# Mutating a minibinder against a Sel1 repeat-containing protein

The starting design was a 66-residue helical minibinder, set against a Sel1 repeat-containing protein from Sphaerotilaceae.

Target sequence: MRPWIALALSTLINLCCWPAAHAAEPVPAGESVAVLQGQADQGDRSARTRLARRYETGEGVPQDVGKAAQLYEQAAHLGDPDAQFALAAMFREGRGVEQDRLFSLVWLRKAATNGHPQARAMVGLPPLVPPPVPPAPAAAASR

Starting binder: MSEEERNKREFLRDAIIVYLELQGISDEEAERIADEFLENPEEVIKRFPGLKEQSKRLREPYKKYA

Folding the sequences together gives this model.
Amino acid sequence: MRPWIALALSTLINLCCWPAAHAAEPVPAGESVAVLQGQADQGDRSARTRLARRYETGEGVPQDVGKAAQLYEQAAHLGDPDAQFALAAMFREGRGVEQDRLFSLVWLRKAATNGHPQARAMVGLPPLVPPPVPPAPAAAASR
Amino acid sequence: MSEEERNKREFLRDAIIVYLELQGISDEEAERIADEFLENPEEVIKRFPGLKEQSKRLREPYKKYA
Repeated sequence: MRPWIALALSTLINLCCWPAAHAAEPVPAGESVAVLQGQADQGDRSARTRLARRYETGEGVPQDVGKAAQLYEQAAHLGDPDAQFALAAMFREGRGVEQDRLFSLVWLRKAATNGHPQARAMVGLPPLVPPPVPPAPAAAASR
Repeated sequence: MSEEERNKREFLRDAIIVYLELQGISDEEAERIADEFLENPEEVIKRFPGLKEQSKRLREPYKKYA
């Protein structure tokens, strides 16, 4: 078993200690929702995450946690670790999505794999190193 | 067709892996079983009946955003 997987499993059992800082990061001032919407429509992963936070907090638009979860999901599938971490919290709490511990753990693990510092700490992975070590492609393809 | 379907398939694979790891299955074995599930789910469900319910939920996680 790979060490970071074993550590992730042991940490997943203790998910009741979710840090409050992951819930919804403060929305940066100075960006309009219209600008974020235009960038998100062009496929900008980071813009989708920032737009999702506006809908989650209701800043600059009426709050809509369902739309926030939808936007986070789009960015999360593109590999945005911040969106993956936020979506994990939303599935943990049942905000904007039906509560689901398994889905929460899947997104938390993906966020940690993609370098999210809080997600890595929660699953017990070591501090970030410059080259992430993915599974060997030959081993994944069964040689 | 393809981006959303690919994302759902990848999420299903990852969810199966996490589910199996929670049962104590090694990472390498969980990946192999998850790939087998994508090809032949009925055989894997015989060994892990909870995957039947998980596969249903994984296909519709986004229906309730209202």

All structures and binding outcomes here were computed, and none was measured.

The binder's first helix lay along the target helix running through L102 to K110. Binder F11, V18, Y19 and L22 met its nonpolar side chains, while binder D14 and E21 formed salt bridges with target K110 and R109. Further along the binder, R57 paired with target D100, L58 and P61 rested on target F103, and the tail reached target E73, G96 and V97.

Each design was made from, and compared with, the best one so far, called the parent.

## Design 1: Y19M/Y62W

Binder Y19, in helix 1, lay against target L102, and Y62, in the tail, touched and hydrogen-bonded to target E73. The modelled interaction got stronger, and this design became the parent.

M19 kept the L102 contact, while W62 found no lasting partner and binder P61 left target F103. Binder V18 now also reached target L105 and R109. Helix 1 may have seated more closely, though neither mutation could be credited alone.

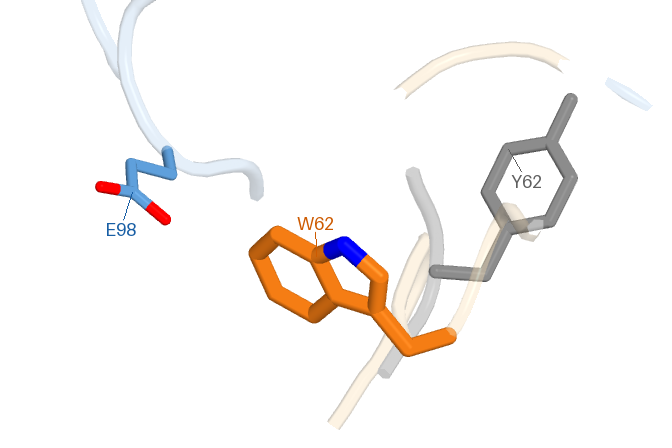
Y62W near target E98, with the old binder overlaid on the new pose; old side chains are gray, new ones orange and target residues blue. Only one of the repeated predictions is pictured each time, with dashes for its possible hydrogen bonds; the text counts only contacts that most of the models share.

## Design 2: D14Y

Binder D14, in helix 1, sat against target K110 in a salt bridge. With tyrosine there, computed binding fell sharply.

No reliable pose emerged. Removing the charge and adding a bulky ring probably left the lysine without a suitable partner.

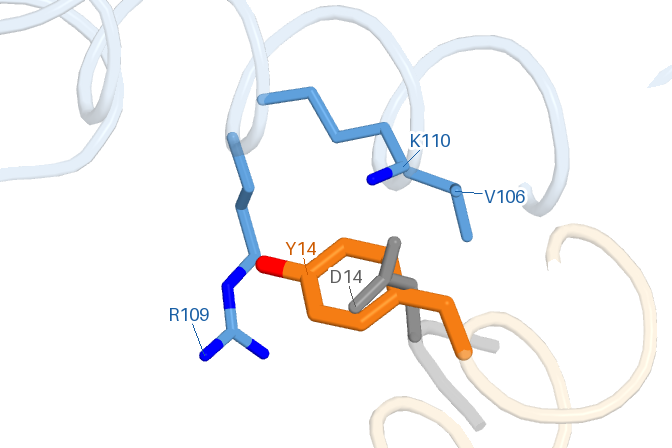
D14Y with target V106, R109 and K110.

## Design 3: E21Y

Binder E21, later in helix 1, touched target L9 and formed a salt bridge with target R109. The mutant was a poorer predicted binder.

Y21 lay on target A6 and L9 and hydrogen-bonded to the A6 backbone. Binder E31 also lost its bridge to R109, so the large ring may have disturbed the pairing around that arginine.

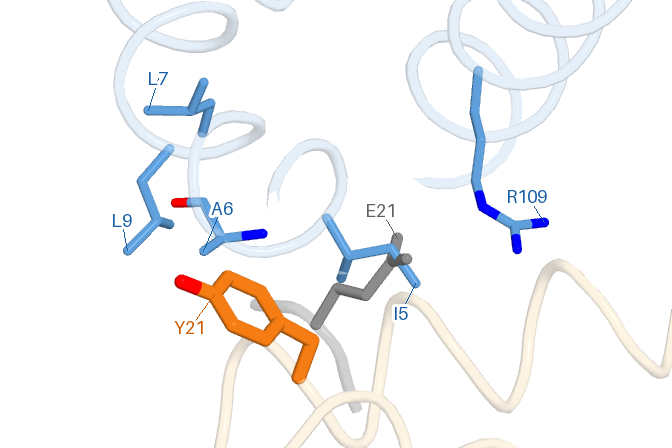
E21Y with target I5, A6, L9 and R109.

## Design 4: N7A/V18D

In helix 1, binder N7 touched target H77, and V18 nestled among target L102, L105, V106 and R109. The pair ranked far lower than the parent.

The binder could not be placed with confidence. Burying a carboxylate among nonpolar side chains was the likelier cost, although N7A was not tested separately.

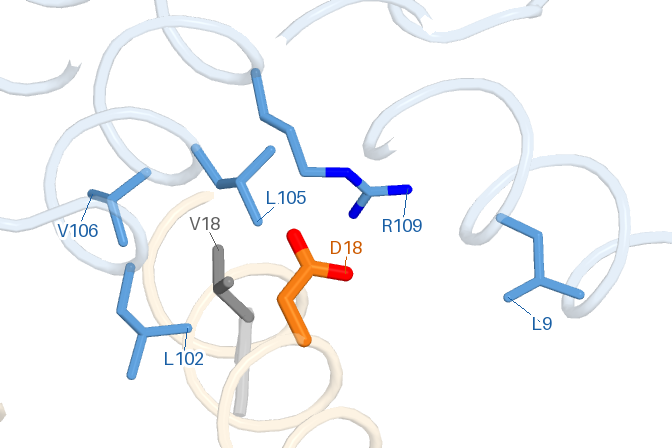
V18D with target L9, L102, L105, V106 and R109.

## Design 5: E21Q/Q54F

Binder E21 bridged to target R109, while Q54, in helix 4, only grazed target L102. These mutations were predicted to weaken binding greatly.

Q21 hydrogen-bonded to R109 and F54 settled on L102, but the pose shifted. Binder L22 left target L9, and binder Y65 lost its packing against target E73. Making room for the phenylalanine may have displaced the binder, though either mutation could have contributed.

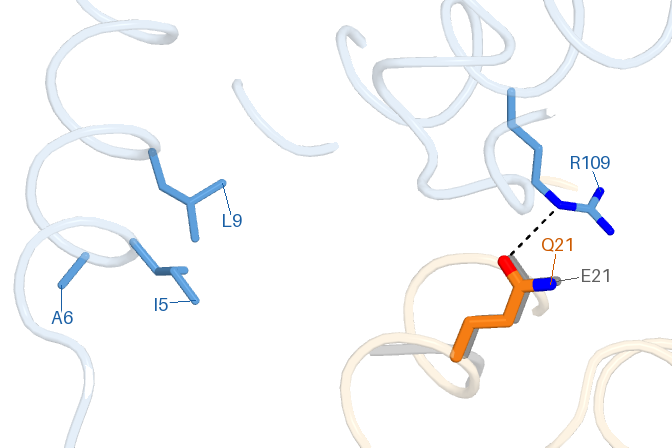
E21Q with target I5, A6, L9 and R109.

## Design 6: D14I

Isoleucine replaced binder D14, the acidic partner of target K110. The modelled interaction became much weaker.

As with tyrosine, the pose was uncertain. Two differently shaped neutral residues had now behaved alike, suggesting that the charge mattered.

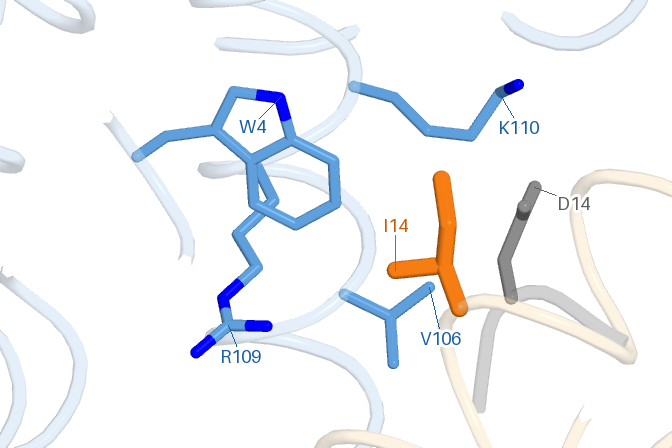
D14I with target W4, V106, R109 and K110.

## Design 7: D14E

This mutation lengthened binder D14 by one methylene, keeping the charge that paired with target K110. Computed binding went down.

E14 preserved the salt bridge, and binder A15 gained target L102, but binder L22 lost target L9 and L105. The longer side chain probably nudged the helix, so reach seemed to matter as well as charge.

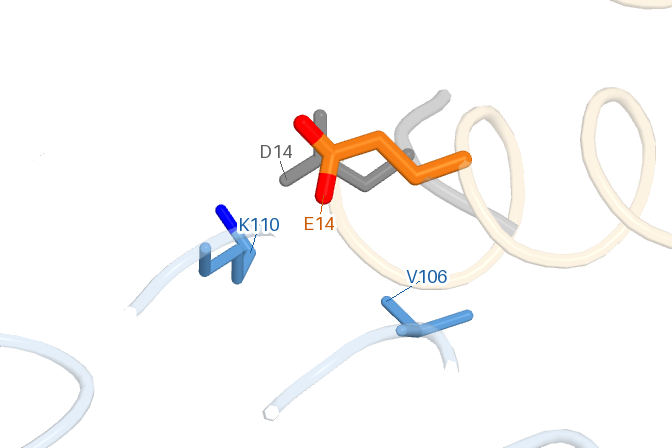
D14E with target V106 and K110.

## Design 8: F11P

Binder F11, in helix 1, rested its ring against target F103, V106 and W107. Proline made a far poorer predicted binder.

No dependable placement was found. Proline removes the aromatic ring and disrupts helical hydrogen bonding, and either could have explained the drop.

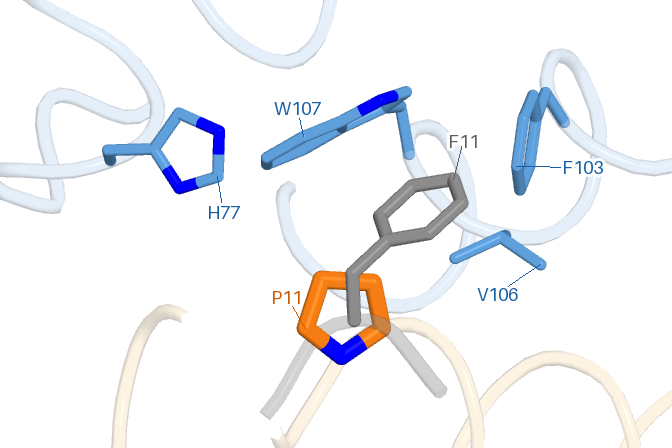
F11P with target H77, F103, V106 and W107.

## Design 9: V18A/E31Q/R57Q

Binder V18 occupied the patch around target L102 and V106. E31, in helix 2, paired with target R109, and R57, in helix 4, paired with target D100 and touched F103. The triple mutant ranked much lower.

Its pose was unresolved. Nonpolar bulk and charge pairing had been removed together, so their costs could not be separated.

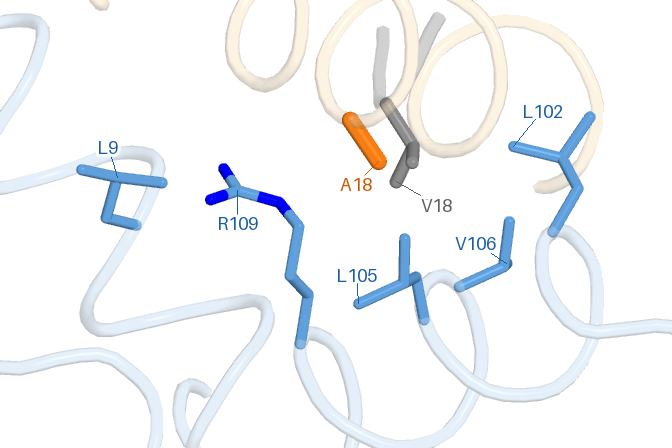
V18A with target L9, L102, L105, V106 and R109.

## Design 10: K64L

Binder K64, in the tail, just brushed target V97. Computed binding was essentially unchanged, and the parent was kept.

L64 lay against target E73 and V97. Extra contact from a loop at the interface edge apparently added little.

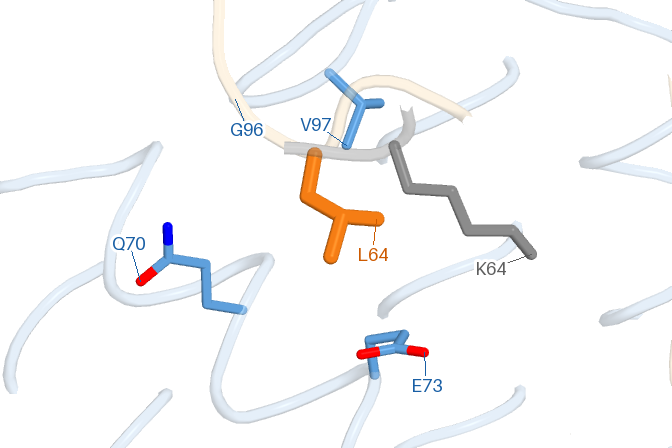
K64L with target Q70, E73, G96 and V97.

## Design 11: E21D/L22M

Binder E21 contacted target L9 and R109, and its helix neighbour L22 touched target L9, S10 and L105. The modelled interaction weakened.

D21 kept the R109 salt bridge but lost L9, and M22 hardly reached L105. Binder E31 lost R109, and binder L58 lost target F103. Both mutations were chemically conservative, so altered shape was the likely cause.

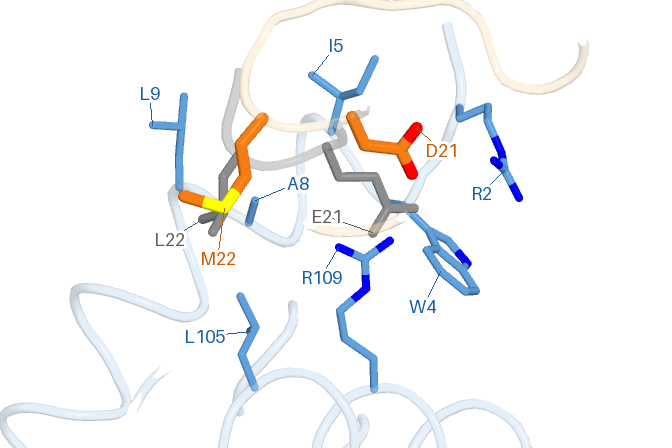
E21D/L22M with target I5, L9, L105 and R109.

## Design 12: D27I/W62N

Binder D27, in helix 2, touched target I5, while W62 had no persistent partner. This combination was predicted to weaken binding.

I27 only skimmed target R109, and N62 stayed unengaged. Binder E31 lost its R109 bridge, and binder L22 left target L105. Removing an acid near the arginine may have contributed.

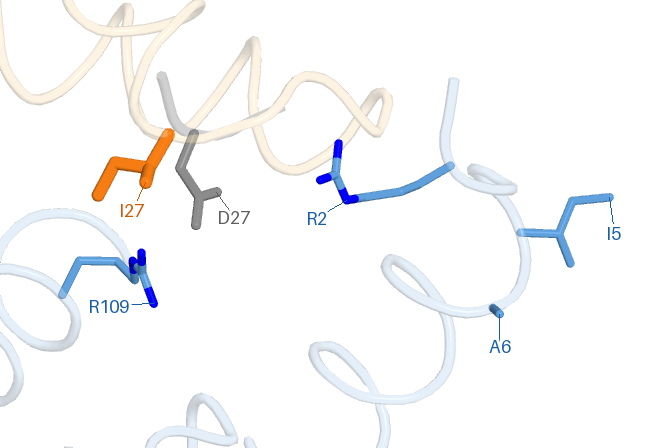
D27I with target R2, I5, A6 and R109.

## Design 13: N7L/S26W/Y65I

Binder N7 touched target H77, and the loop residue S26 made no regular contact. Y65, in the tail, lay across target A69, Q70, E73 and V97 and hydrogen-bonded to E73. The design ranked lower.

L7 and I65 kept the same neighbours, without the hydrogen bond. W26 reached target R2 and I5, and binder D27 paired with R2. However, binder V18 and E21 lost packing on target R109, and binder L22 left target L105. Gains at the target's N terminus may have come at the expense of the central fit.

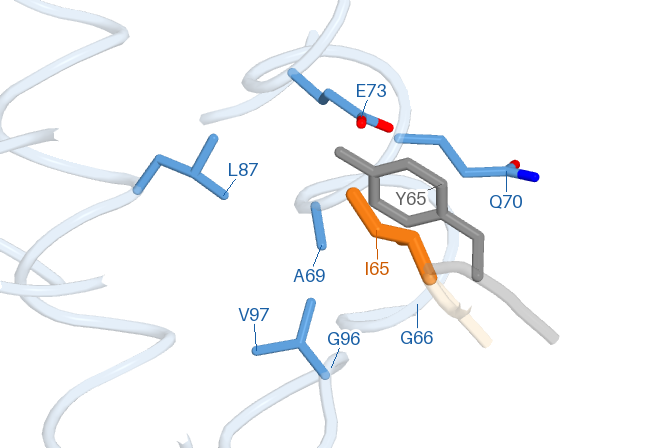
Y65I with target A69, Q70, E73 and V97.

## Design 14: E21V/Y65V

Valine replaced both binder E21, a partner of target R109, and Y65, which spanned target A69, Q70, E73 and V97. The design ranked about level with the parent, which stayed in place.

V21 sat on target A6 and L9, V65 scarcely met target G96, and binder W62 picked up E73. The salt bridge from position 21 therefore looked dispensable, although opposing effects might have cancelled.

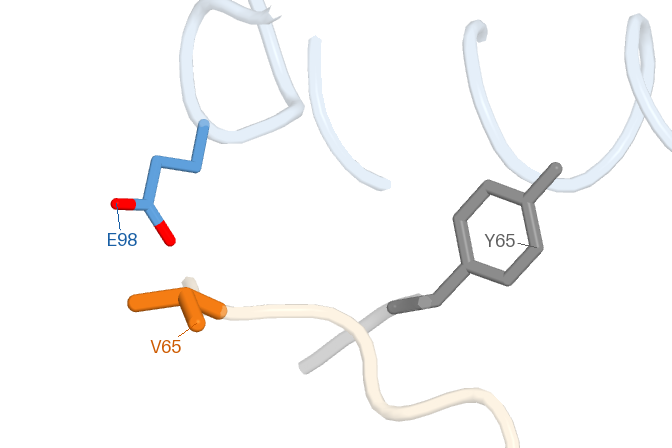
Y65V near target E98, with the old binder overlaid on the new pose.

## Design 15: V18A/L22A/K63S

Binder V18 and L22, a helical turn apart, covered a surface including target L9, L102, L105 and V106. K63, in the tail, had no stable contact. Computed binding dropped steeply.

The prediction gave no trustworthy pose. Shrinking both nonpolar residues probably left too little to fill that surface.

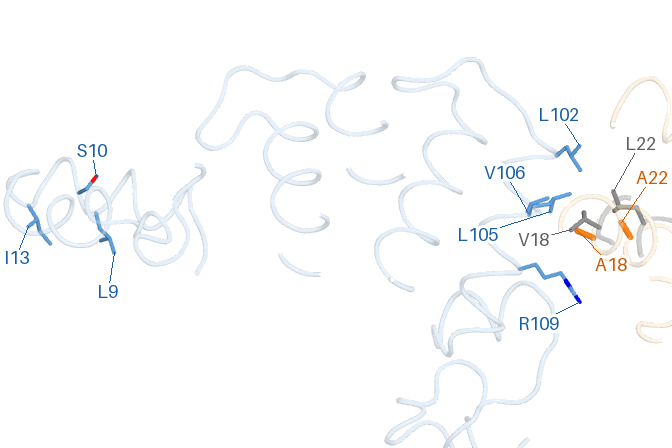
V18A/L22A with target L9, S10, L102, L105 and V106.

## Design 16: E21I/D27E/I33T

Binder E21 contacted target L9 and R109, D27 touched target I5, and I33, in helix 2, had no consistent target contact. The result was a better predicted binder and replaced design 1 as the parent.

I21 rested on target A6, while E27 and binder D14 formed new salt bridges with R109. T33 remained unengaged. Binder P61 regained target F103, and binder K64 reached target F91. Plausibly, the longer acid at 27 took over the arginine while position 21 served a nonpolar patch, but no mutation was isolated.

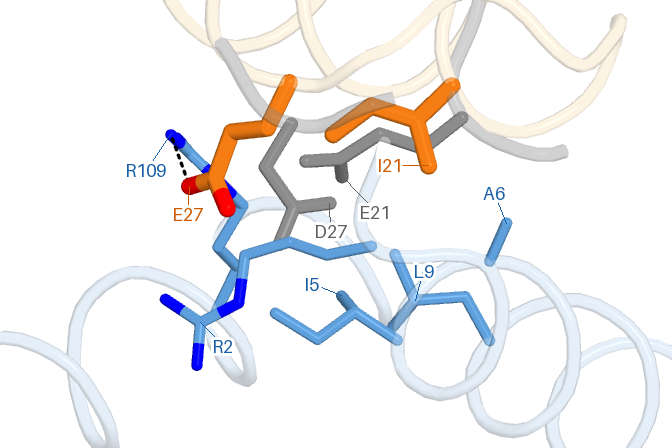
E21I/D27E with target I5, A6, L9 and R109.

## Design 17: I17T

Binder I17, in helix 1, made only glancing contact with target R109. Threonine was predicted to strengthen binding, and the mutation was carried forward.

T17 touched R109 just as lightly. Binder E10 gained a salt bridge with target K110, the backbone of binder A66 hydrogen-bonded to target Q70, and binder D14 gave up R109. A smaller, polar residue may have suited these charged surroundings, but its own contacts did not explain the gain.

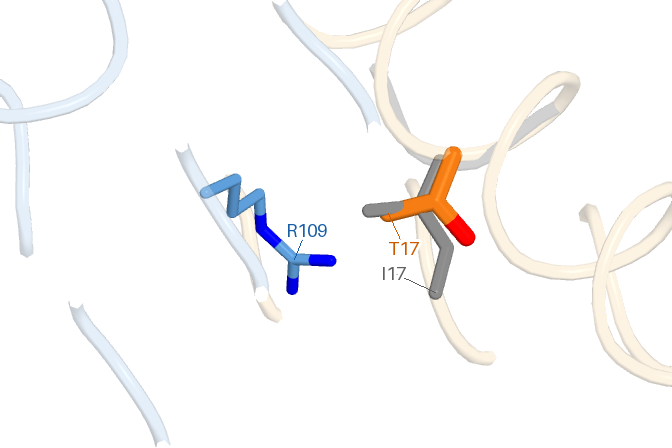
I17T with target R109.

## Design 18: V18A/D35E/P61R

Binder V18 lay on target L102 and V106, D35 in helix 2 had no regular partner, and the loop residue P61 rested on target F103. The modelled interaction was far weaker.

The pose moved. A18 met target L105 and V106, E35 stayed free, and R61 paired with target D100 while touching F103. Binder N7, E10 and F11 lost target H77, K110 and V106 respectively, suggesting that helix 1 had slipped.

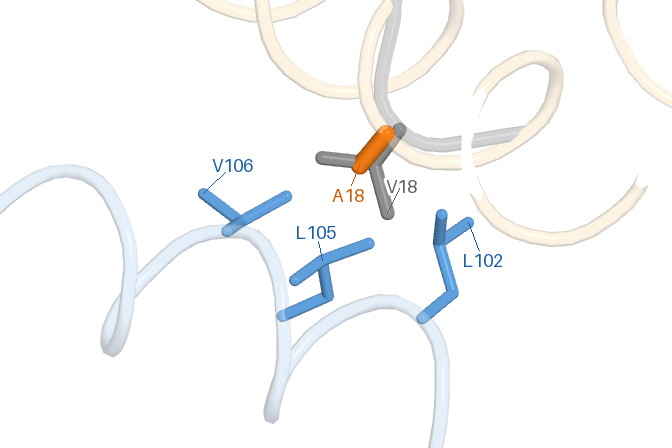
V18A with target L102, L105 and V106, the old binder overlaid on the new pose.

## Design 19: P61R

Binder P61, the contact with target F103, was now mutated alone. It ranked far below the parent.

R61 again bridged to target D100 and touched F103. However, binder R57 lost its F103 packing, and binder K64 lost target F91 and a backbone hydrogen bond with target E98. Proline's rigidity had probably organised the tail. This mutation could by itself have accounted for the fall in design 18.

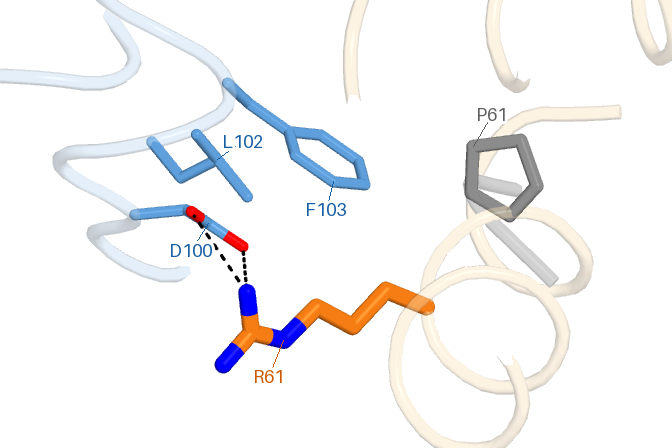
P61R with target D100, L102 and F103.

## What the predictions favor

Design 17 was the best overall. It carried I17T/Y19M/E21I/D27E/I33T/Y62W and ranked far above the start, with a confidently predicted interface.

Final binder: MSEEERNKREFLRDAITVMLILQGISEEEAERTADEFLENPEEVIKRFPGLKEQSKRLREPWKKYA

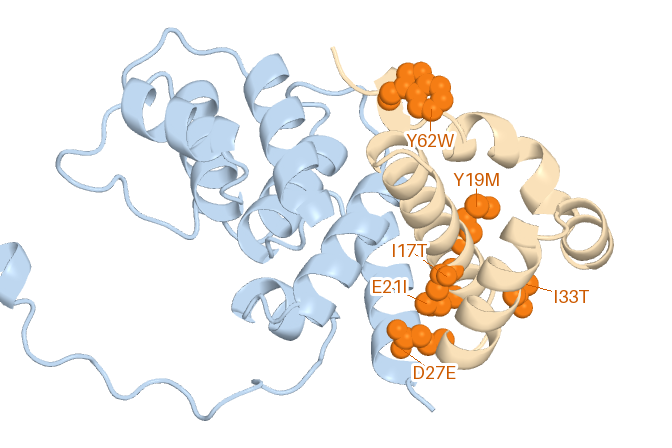
The final complex, with the target pale blue, the binder pale orange and side chains that differ from the start as orange spheres.

The predictions favored a nonpolar face on binder helix 1: aromatic F11 against target F103, V106 and W107, V18 and M19 against target L102, and I21 and L22 toward target A6, L9 and L105. Every design that replaced V18 lost much computed binding, though it was never mutated alone.

Around that face, the models favored acids opposite the target's basic residues. Binder D14 and E10 served target K110, with aspartate preferred at 14, and binder E27 and E31 served target R109. Small, polar threonine suited position 17. At the binder's other end, R57 paired with target D100, and P61 lay on target F103, apparently positioning K64 and Y65.

The predictions argued against neutral residues at binder position 14, proline at 11, tyrosine at 21, arginine at 61, and probably shrinking or charging the nonpolar face. New contacts often failed to raise computed binding when established ones were lost alongside them.